Interviewer: The target is a DUF1330 domain-containing protein from Cytophagales, with this sequence: MPPTQVYYTLLVYIREGQESIYQDYENKVLPLLPKYKGKLELRLKNSITSPNHPDEIHVVSFPTIADFEAYRNDPKRLSLARLFEASVAKAVLIQGIKVDSESSG

The starting nanobody, numbered sequentially along its chain, is: QVQLQESGGGLVQAGGSLRLSCAASGSTSKFGMEGWYRQAPGKLRELVAAIYGSGEIDYADSVKGRFTISRDNAKNTVYLQMNSLKAEDTAVYYCNALRLLDGGFDFYWGQGTQVTVSS

Predicted starting complex, target first:
């Protein structure tokens, strides 16, 4: 039976004026994903300025929940957590699985 | 509602030793990172030592070989053994703990304890 990947969607709300710190954080943290068999599936920047919508949306995948937890606890990632705190006003994490949108099957 | 309580600071002669303690109370959840920062007057707060949930340990280059961080899980306490102290180690030392949240982090800080190294 093939393993079912888990997907995590992160909705990020960036503090006013803190975009560059946020980008510095993510540029240092996202490269850690492969160490834990993680993959950045999609990274979107909101093209509409609205305080009610997230500024960035990330979709990442891992083979298992345990792989995701190992990524979250990576010492390098944790050492950079103050950059996240300085730049991110709010973040929402949603766990899911991929659903095929193709009807021909 | 985690509270961190430092103890062990004070005045010490150069070349001497001090042991700082940081006791955590409140929520019993395991932290992803615990450590010590220090801040000298007019300077930014800097990391001194960290111990991670993985067991991995980091030290600032300036303290490597002289300071040792350790954790007593039964007492929920983190220690910083400071040996061969120098005048440049004079600072307020802050205990810090980090808990992972869905989508973010919780940071907890102690009130700080003064370490003064005299010649």
């Amino acid at each position: 039976m093939p393993p079912t990947q888990v997907y995590y969607t992160l909705l990020v709300y960036i503090r006013e004026g803190q975009e560059s710190i946020y980008q510095d954080y993510e540029n240092k943290v996202l490269p850690l994903l492969p160490k834990y068999k993680g993959k950045l599936e999609l990274r979107l920047k909101n093209s509409i300025t609205s305080p009610n919508h997230p500024d960035e949306i990330h979709v990442v995948s891992f083979p298992t929940i345990a792989d995701f937890e190992a990524y979250r606890n990576d010492p390098k990632r944790l050492s950079l957590a103050r950059l996240f705190e300085a730049s991110v006003a709010k973040a929402v994490l949603i766990q899911g699985i991929k659903v095929d949108s193709e009807s021909s099957g | 509602q985690v509270q961190l309580q430092e103890s062990g600071g004070g005045l010490v002669q150069a070349g001497g030793s001090l042991r700082l303690s940081c006791a955590a109370s409140g929520s019993t959840s395991k932290f992803g990172m615990e450590g010590w920062y220090r801040q000298a007057p007019g300077k930014l707060r800097e990391l001194v030592a960290a111990i991670y949930g993985s067991g991995e340990i980091d030290y600032a280059d300036s303290v490597k070989g002289r300071f040792t961080i350790s954790r007593d899980n039964a007492k929920n306490t983190v220690y910083l053994q400071m040996n061969s102290l120098k005048a440049e180690d004079t600072a307020v030392y802050y205990c810090n703990a980090l808990r992972l949240l869905d989508g973010g982090f919780d940071f907890y800080w102690g009130q700080g304890t003064q370490v003064t190294v005299s010649s």

Designer: All structures and binding effects here are model predictions, with nothing measured.

Interviewer: The first step makes S54Q and E56W in the nanobody's CDR2 and F105P in CDR3. S54 grazes target P75, E56 rests on it, and F105 packs against target R77, L78, A81 and F84. Does the predicted fit improve?

Designer: No, predicted binding worsens sharply, and no reliable pose emerges. Proline probably cannot replace that broad aromatic contact, though any of the three mutations could contribute.

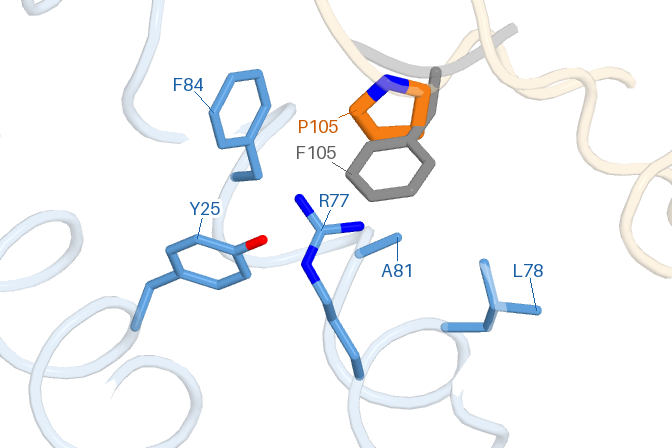
F105P near target Y25, R77, L78, A81 and F84, with the old side chain gray, the new one orange and target residues blue. Here and below, any dashes link polar atoms that lie close in one sampled model; a bond that most other predictions lack is treated as absent in the text.

Interviewer: Next come E56V, over target P75, and L101E in CDR3, where the backbone hydrogen-bonds to target R72. Does this variant outperform the incumbent, still the starting design?

Designer: No, they are predicted to perform alike. V56 still covers P75. E101 barely reaches R72, but binder D102 takes over the backbone bond, perhaps compensating, while leaving target L93.

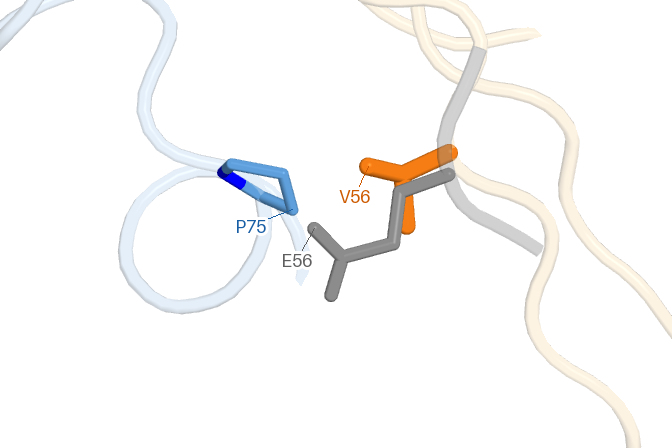
E56V beside target P75.

Interviewer: F107 in CDR3 lies against target A81, R82 and E85. Is the binder improved by F107R?

Designer: It appears not; predicted binding falls steeply, with no dependable pose. Arginine might pair with E85, but it likely sacrifices nonpolar packing and puts a positive charge beside R82.

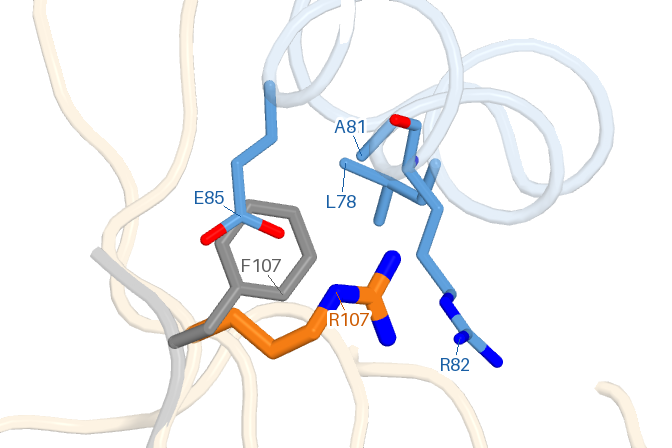
F107R laid onto the earlier pose, near target L78, A81, R82 and E85.

Interviewer: G103 in CDR3 skims target L10, F84, A91 and L93, while F105 sits on R77, L78, A81 and F84. Is the variant with G103R and F105W predicted to bind better?

Designer: No, predicted far worse, and it cannot be placed confidently. Both mutations add bulk, so crowding is plausible, as is a cost for setting arginine on a nonpolar patch.

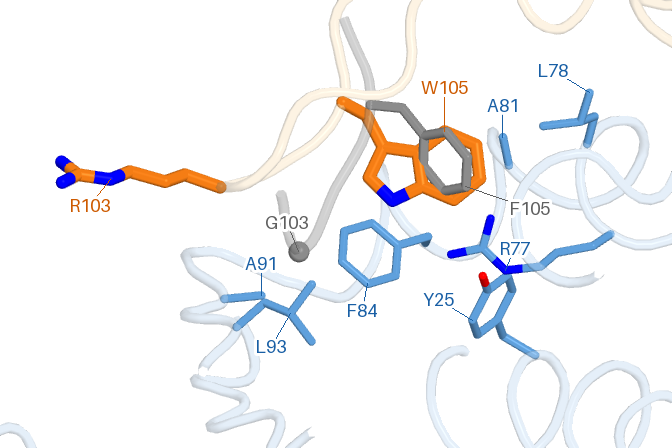
F105W and G103R laid onto the earlier pose, near target L78, F84, A91 and L93.

Interviewer: Do E56Q and L101Y, replacing the residues that contact target P75 and R72 respectively, improve complementarity?

Designer: No, predicted binding is essentially unchanged. Q56 keeps the P75 contact, while Y101 loses the backbone bond and only brushes R72. Both positions seem fairly tolerant.

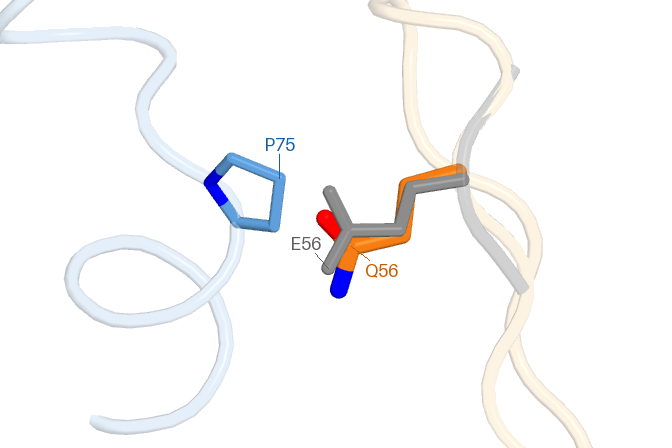
E56Q beside target P75.

Interviewer: G32 in CDR1 makes only glancing contact with target N73 and L78. Does G32N outperform the incumbent?

Designer: Yes, it is predicted to, and it becomes the incumbent. N32 hydrogen-bonds to N73 and packs on L78, and binder M33 gains target S79. Binder L100 loses L78 and D102 loses L93, but giving position 32 a side chain appears worth the trade.

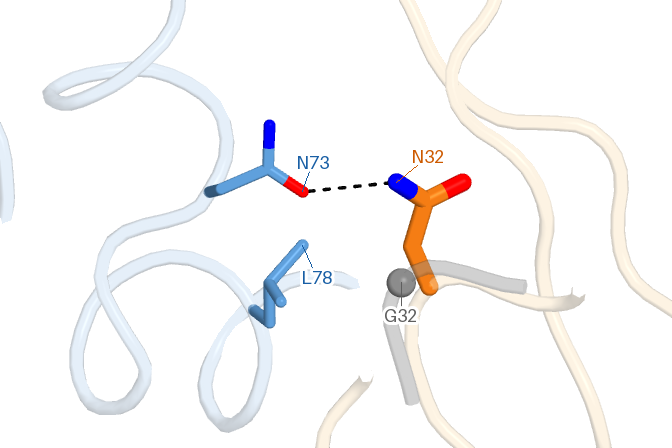
G32N near target N73 and L78.

Interviewer: Is the binder improved by F107D, replacing the ring on target A81, R82 and E85?

Designer: It appears not; computed binding is much worse. D107 hardly reaches R82 or E85, and E56 leaves target P75, although binder L98 and L100 gain some packing. With both charges faring badly at 107, lost hydrophobic coverage is the likely cause.

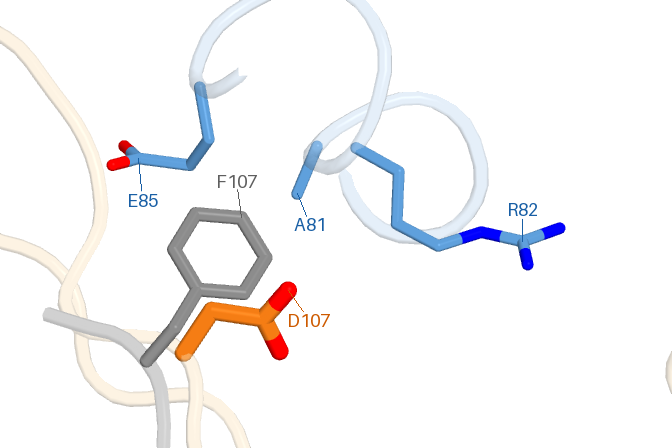
F107D near target A81, R82 and E85.

Interviewer: In CDR3, L98 now only brushes target L78 and A81, and G104 grazes F84. Is the variant with L98E and G104L predicted to be the better binder?

Designer: No, predicted far worse, without a credible pose. Glutamate may bury a charge against nonpolar residues, or the loop may need glycine's flexibility; this step cannot separate the two.

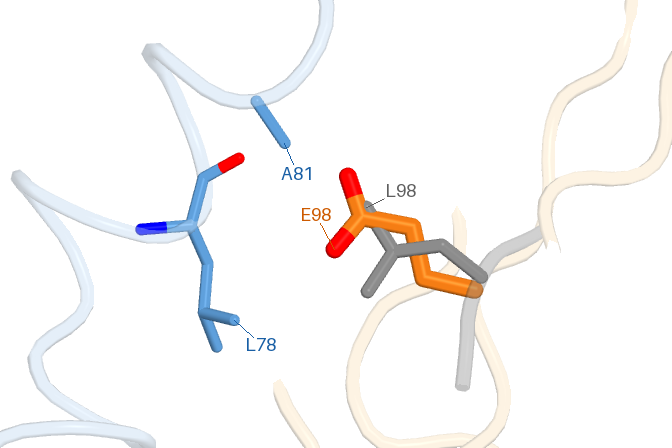
L98E laid onto the earlier pose, near target L78 and A81.

Interviewer: E56 rests on target P75, and L100 in CDR3 on R72. Do E56K and L100V give a better fit?

Designer: No, predicted binding worsens. Both contacts persist, and binder D102 even gains a salt bridge with R72 and packing on target L93. The contacts don't explain the decline.

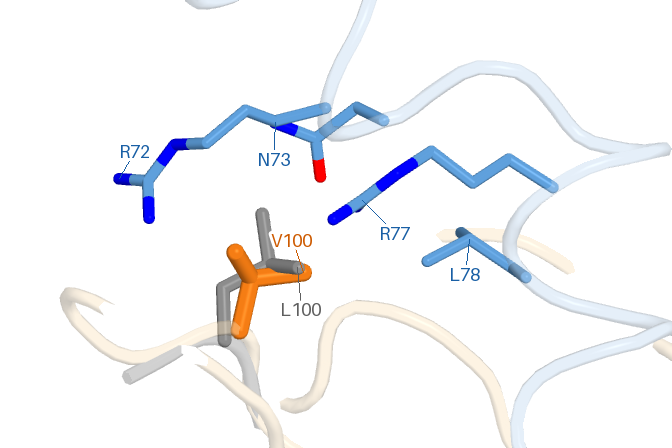
L100V near target R72, N73, R77 and L78.

Interviewer: L100 packs against target R72, and L101 bonds to it through the backbone. Does the variant with L100I and L101V outperform the incumbent?

Designer: Yes, it is predicted to, and both mutations carry forward. I100 covers R72, N73 and L78, while V101 keeps the backbone bond. Isoleucine branches near the backbone like valine but is a carbon longer, which may suit this spot, though the credit belongs to the pair.

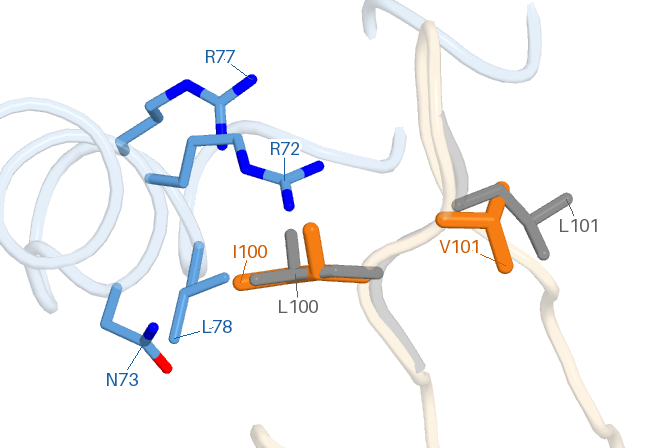
L100I and L101V near target R72, N73, R77 and L78.

Interviewer: Y52 in CDR2 lies on target P75 and L78. Is the binder improved by Y52R?

Designer: It appears not; predicted binding drops. R52 keeps both contacts and adds a hydrogen bond to the P75 backbone. However, binder N32, M33 and F107 lose packing on target L78, S79 and R82 respectively. A flexible, charged chain probably suits this nonpolar patch less well than the ring.

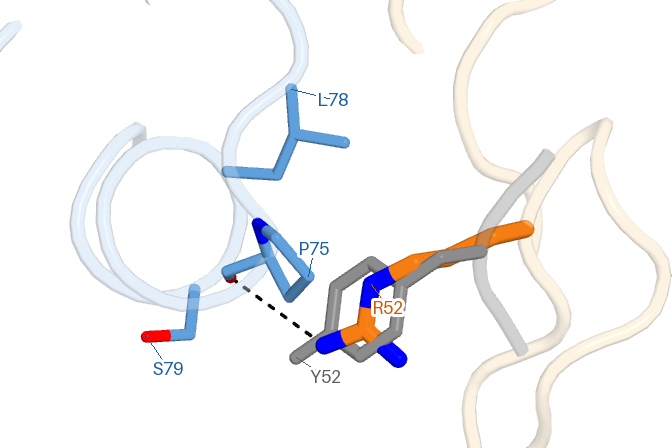
Y52R near target P75, L78 and S79.

Interviewer: N32 hydrogen-bonds to target N73 and packs on L78. Is N32H predicted to bind better?

Designer: No, predicted comparable, so asparagine stays. H32 only grazes those residues, which suggests the hydrogen bond alone doesn't explain the earlier gain over glycine.

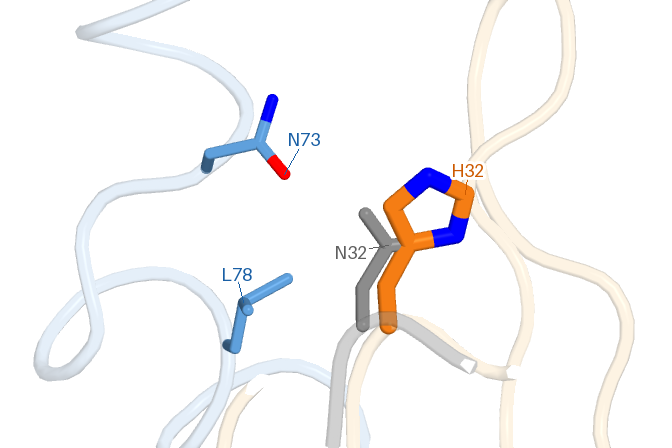
N32H near target N73 and L78.

Interviewer: M33 in CDR1 covers target L78 and S79, and Y52 covers P75 and L78. Do M33L and Y52H improve complementarity?

Designer: No, modelled binding worsens. H52 retains its contacts, but L33 loses S79 and binder N32 comes off L78. Leucine's shorter reach or histidine's smaller, more polar ring could be responsible.

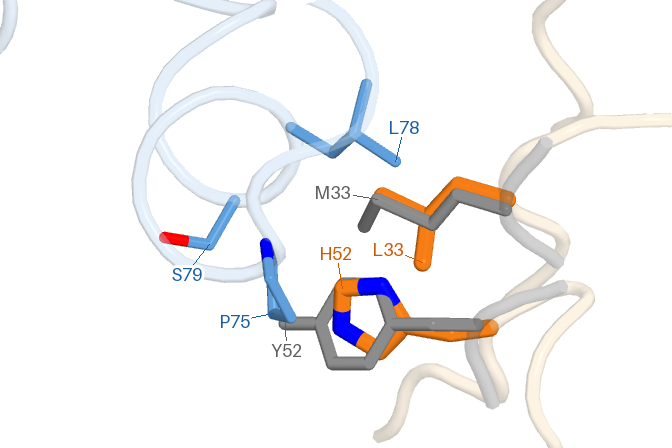
Y52H and M33L near target P75, L78 and S79.

Interviewer: Y52 sits on target P75 and L78, while D58, also in CDR2, has no steady contact. Does the variant with Y52F and D58N outperform the incumbent?

Designer: Yes, in the prediction it does, and it takes over. F52 holds the same contacts and N58 just brushes P75, while binder N32 loses L78 and M33 loses S79. The contacts don't account for the gain; shedding a hydroxyl or a charge near a nonpolar surface may help.

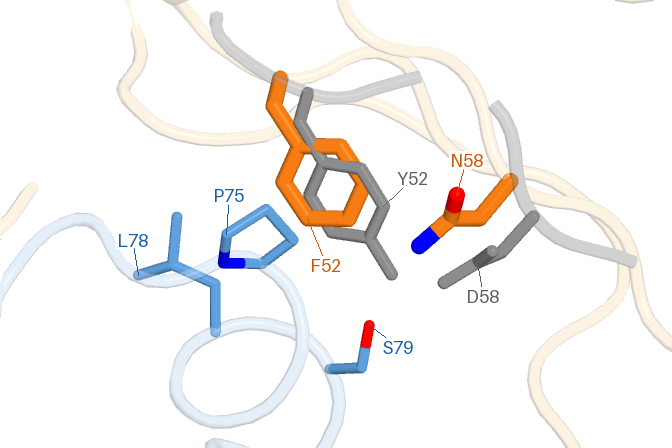
Y52F and D58N near target P75, L78 and S79.

Interviewer: D102 in CDR3 grazes target R72, A91 and L93, G103 skims L10, F84, A91 and L93, and F107 packs on A81, R82 and E85. Is the binder improved by D102E, G103P and F107Q?

Designer: It appears not; predicted binding is far poorer. E102 forms a salt bridge with R72, P103 packs on target L10, A91, V92 and L93, and Q107 hydrogen-bonds to E85. But position 107 gives up A81 and R82, binder V101 loses its backbone bond, and F105 leaves target L78. Those losses probably outweigh the additions.

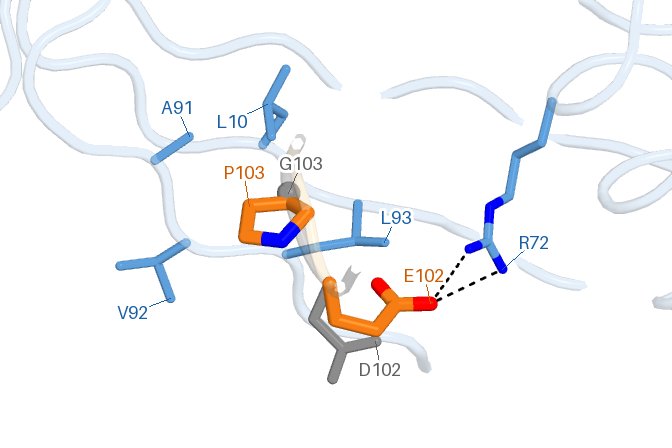
G103P and D102E near target L10, R72, A91, V92 and L93.

Interviewer: L98 lightly touches target L78 and A81, D102 grazes R72, A91 and L93, and F107 lies on A81, R82 and E85. Is the variant with L98V, D102P and F107L predicted to be the better binder?

Designer: Yes, predicted better, and all three are kept. V98 packs on A81, P102 remains peripheral, and L107 preserves phenylalanine's contacts. Binder N32 regains target L78, M33 regains S79, and F105 reaches Y25. Smaller hydrophobic residues may let the loop settle closer, and proline may stiffen it, but no mutation is isolated.

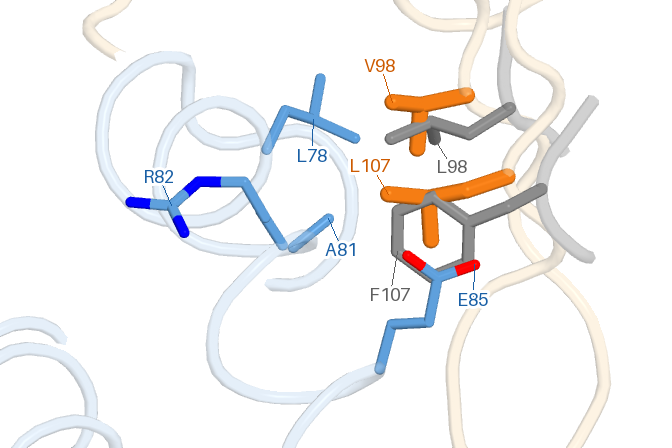
F107L and L98V near target L78, A81, R82 and E85.

Interviewer: Which design is best overall?

Designer: That one, carrying G32N, Y52F, D58N, L98V, L100I, L101V, D102P and F107L. It has a confidently modelled interface and is predicted to bind far better than the start: QVQLQESGGGLVQAGGSLRLSCAASGSTSKFNMEGWYRQAPGKLRELVAAIFGSGEINYADSVKGRFTISRDNAKNTVYLQMNSLKAEDTAVYYCNAVRIVPGGFDLYWGQGTQVTVSS

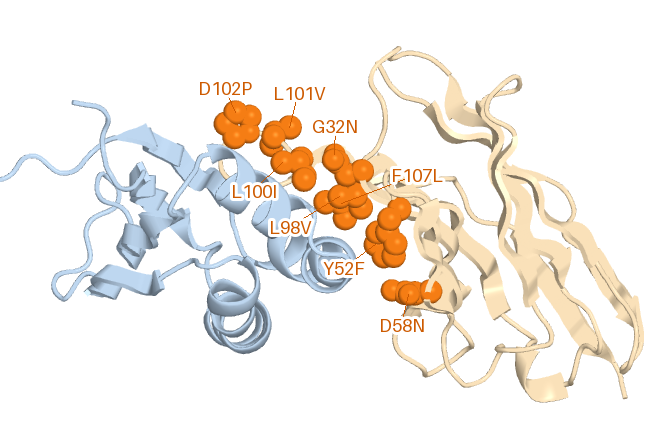
The whole final complex, with the target pale blue, the binder pale orange and side chains that differ from the start as orange spheres.

Interviewer: What does this target want from a binder?

Designer: The predictions favor hydrophobic coverage of its helical surface from R72 to E85, especially around L78 and A81. On the binder, that means phenylalanine at 105, leucine or phenylalanine at 107, a nonpolar ring at 52, and aliphatic residues such as M33, V98 and I100. Framework Y37 and W109 pack on target R82, and L47 on S79. Hydrogen bonds run from binder N32, the V101 backbone and W109 to target N73, R72 and E85 respectively, though those from 32 and 101 appear dispensable.

The predictions disfavor charge at 107 and arginine at 52. Variants that replace F105, G103 or G104, or put glutamate at 98, also fare badly, though always alongside other mutations. Above all, they argue against trading nonpolar packing for an extra hydrogen bond or salt bridge.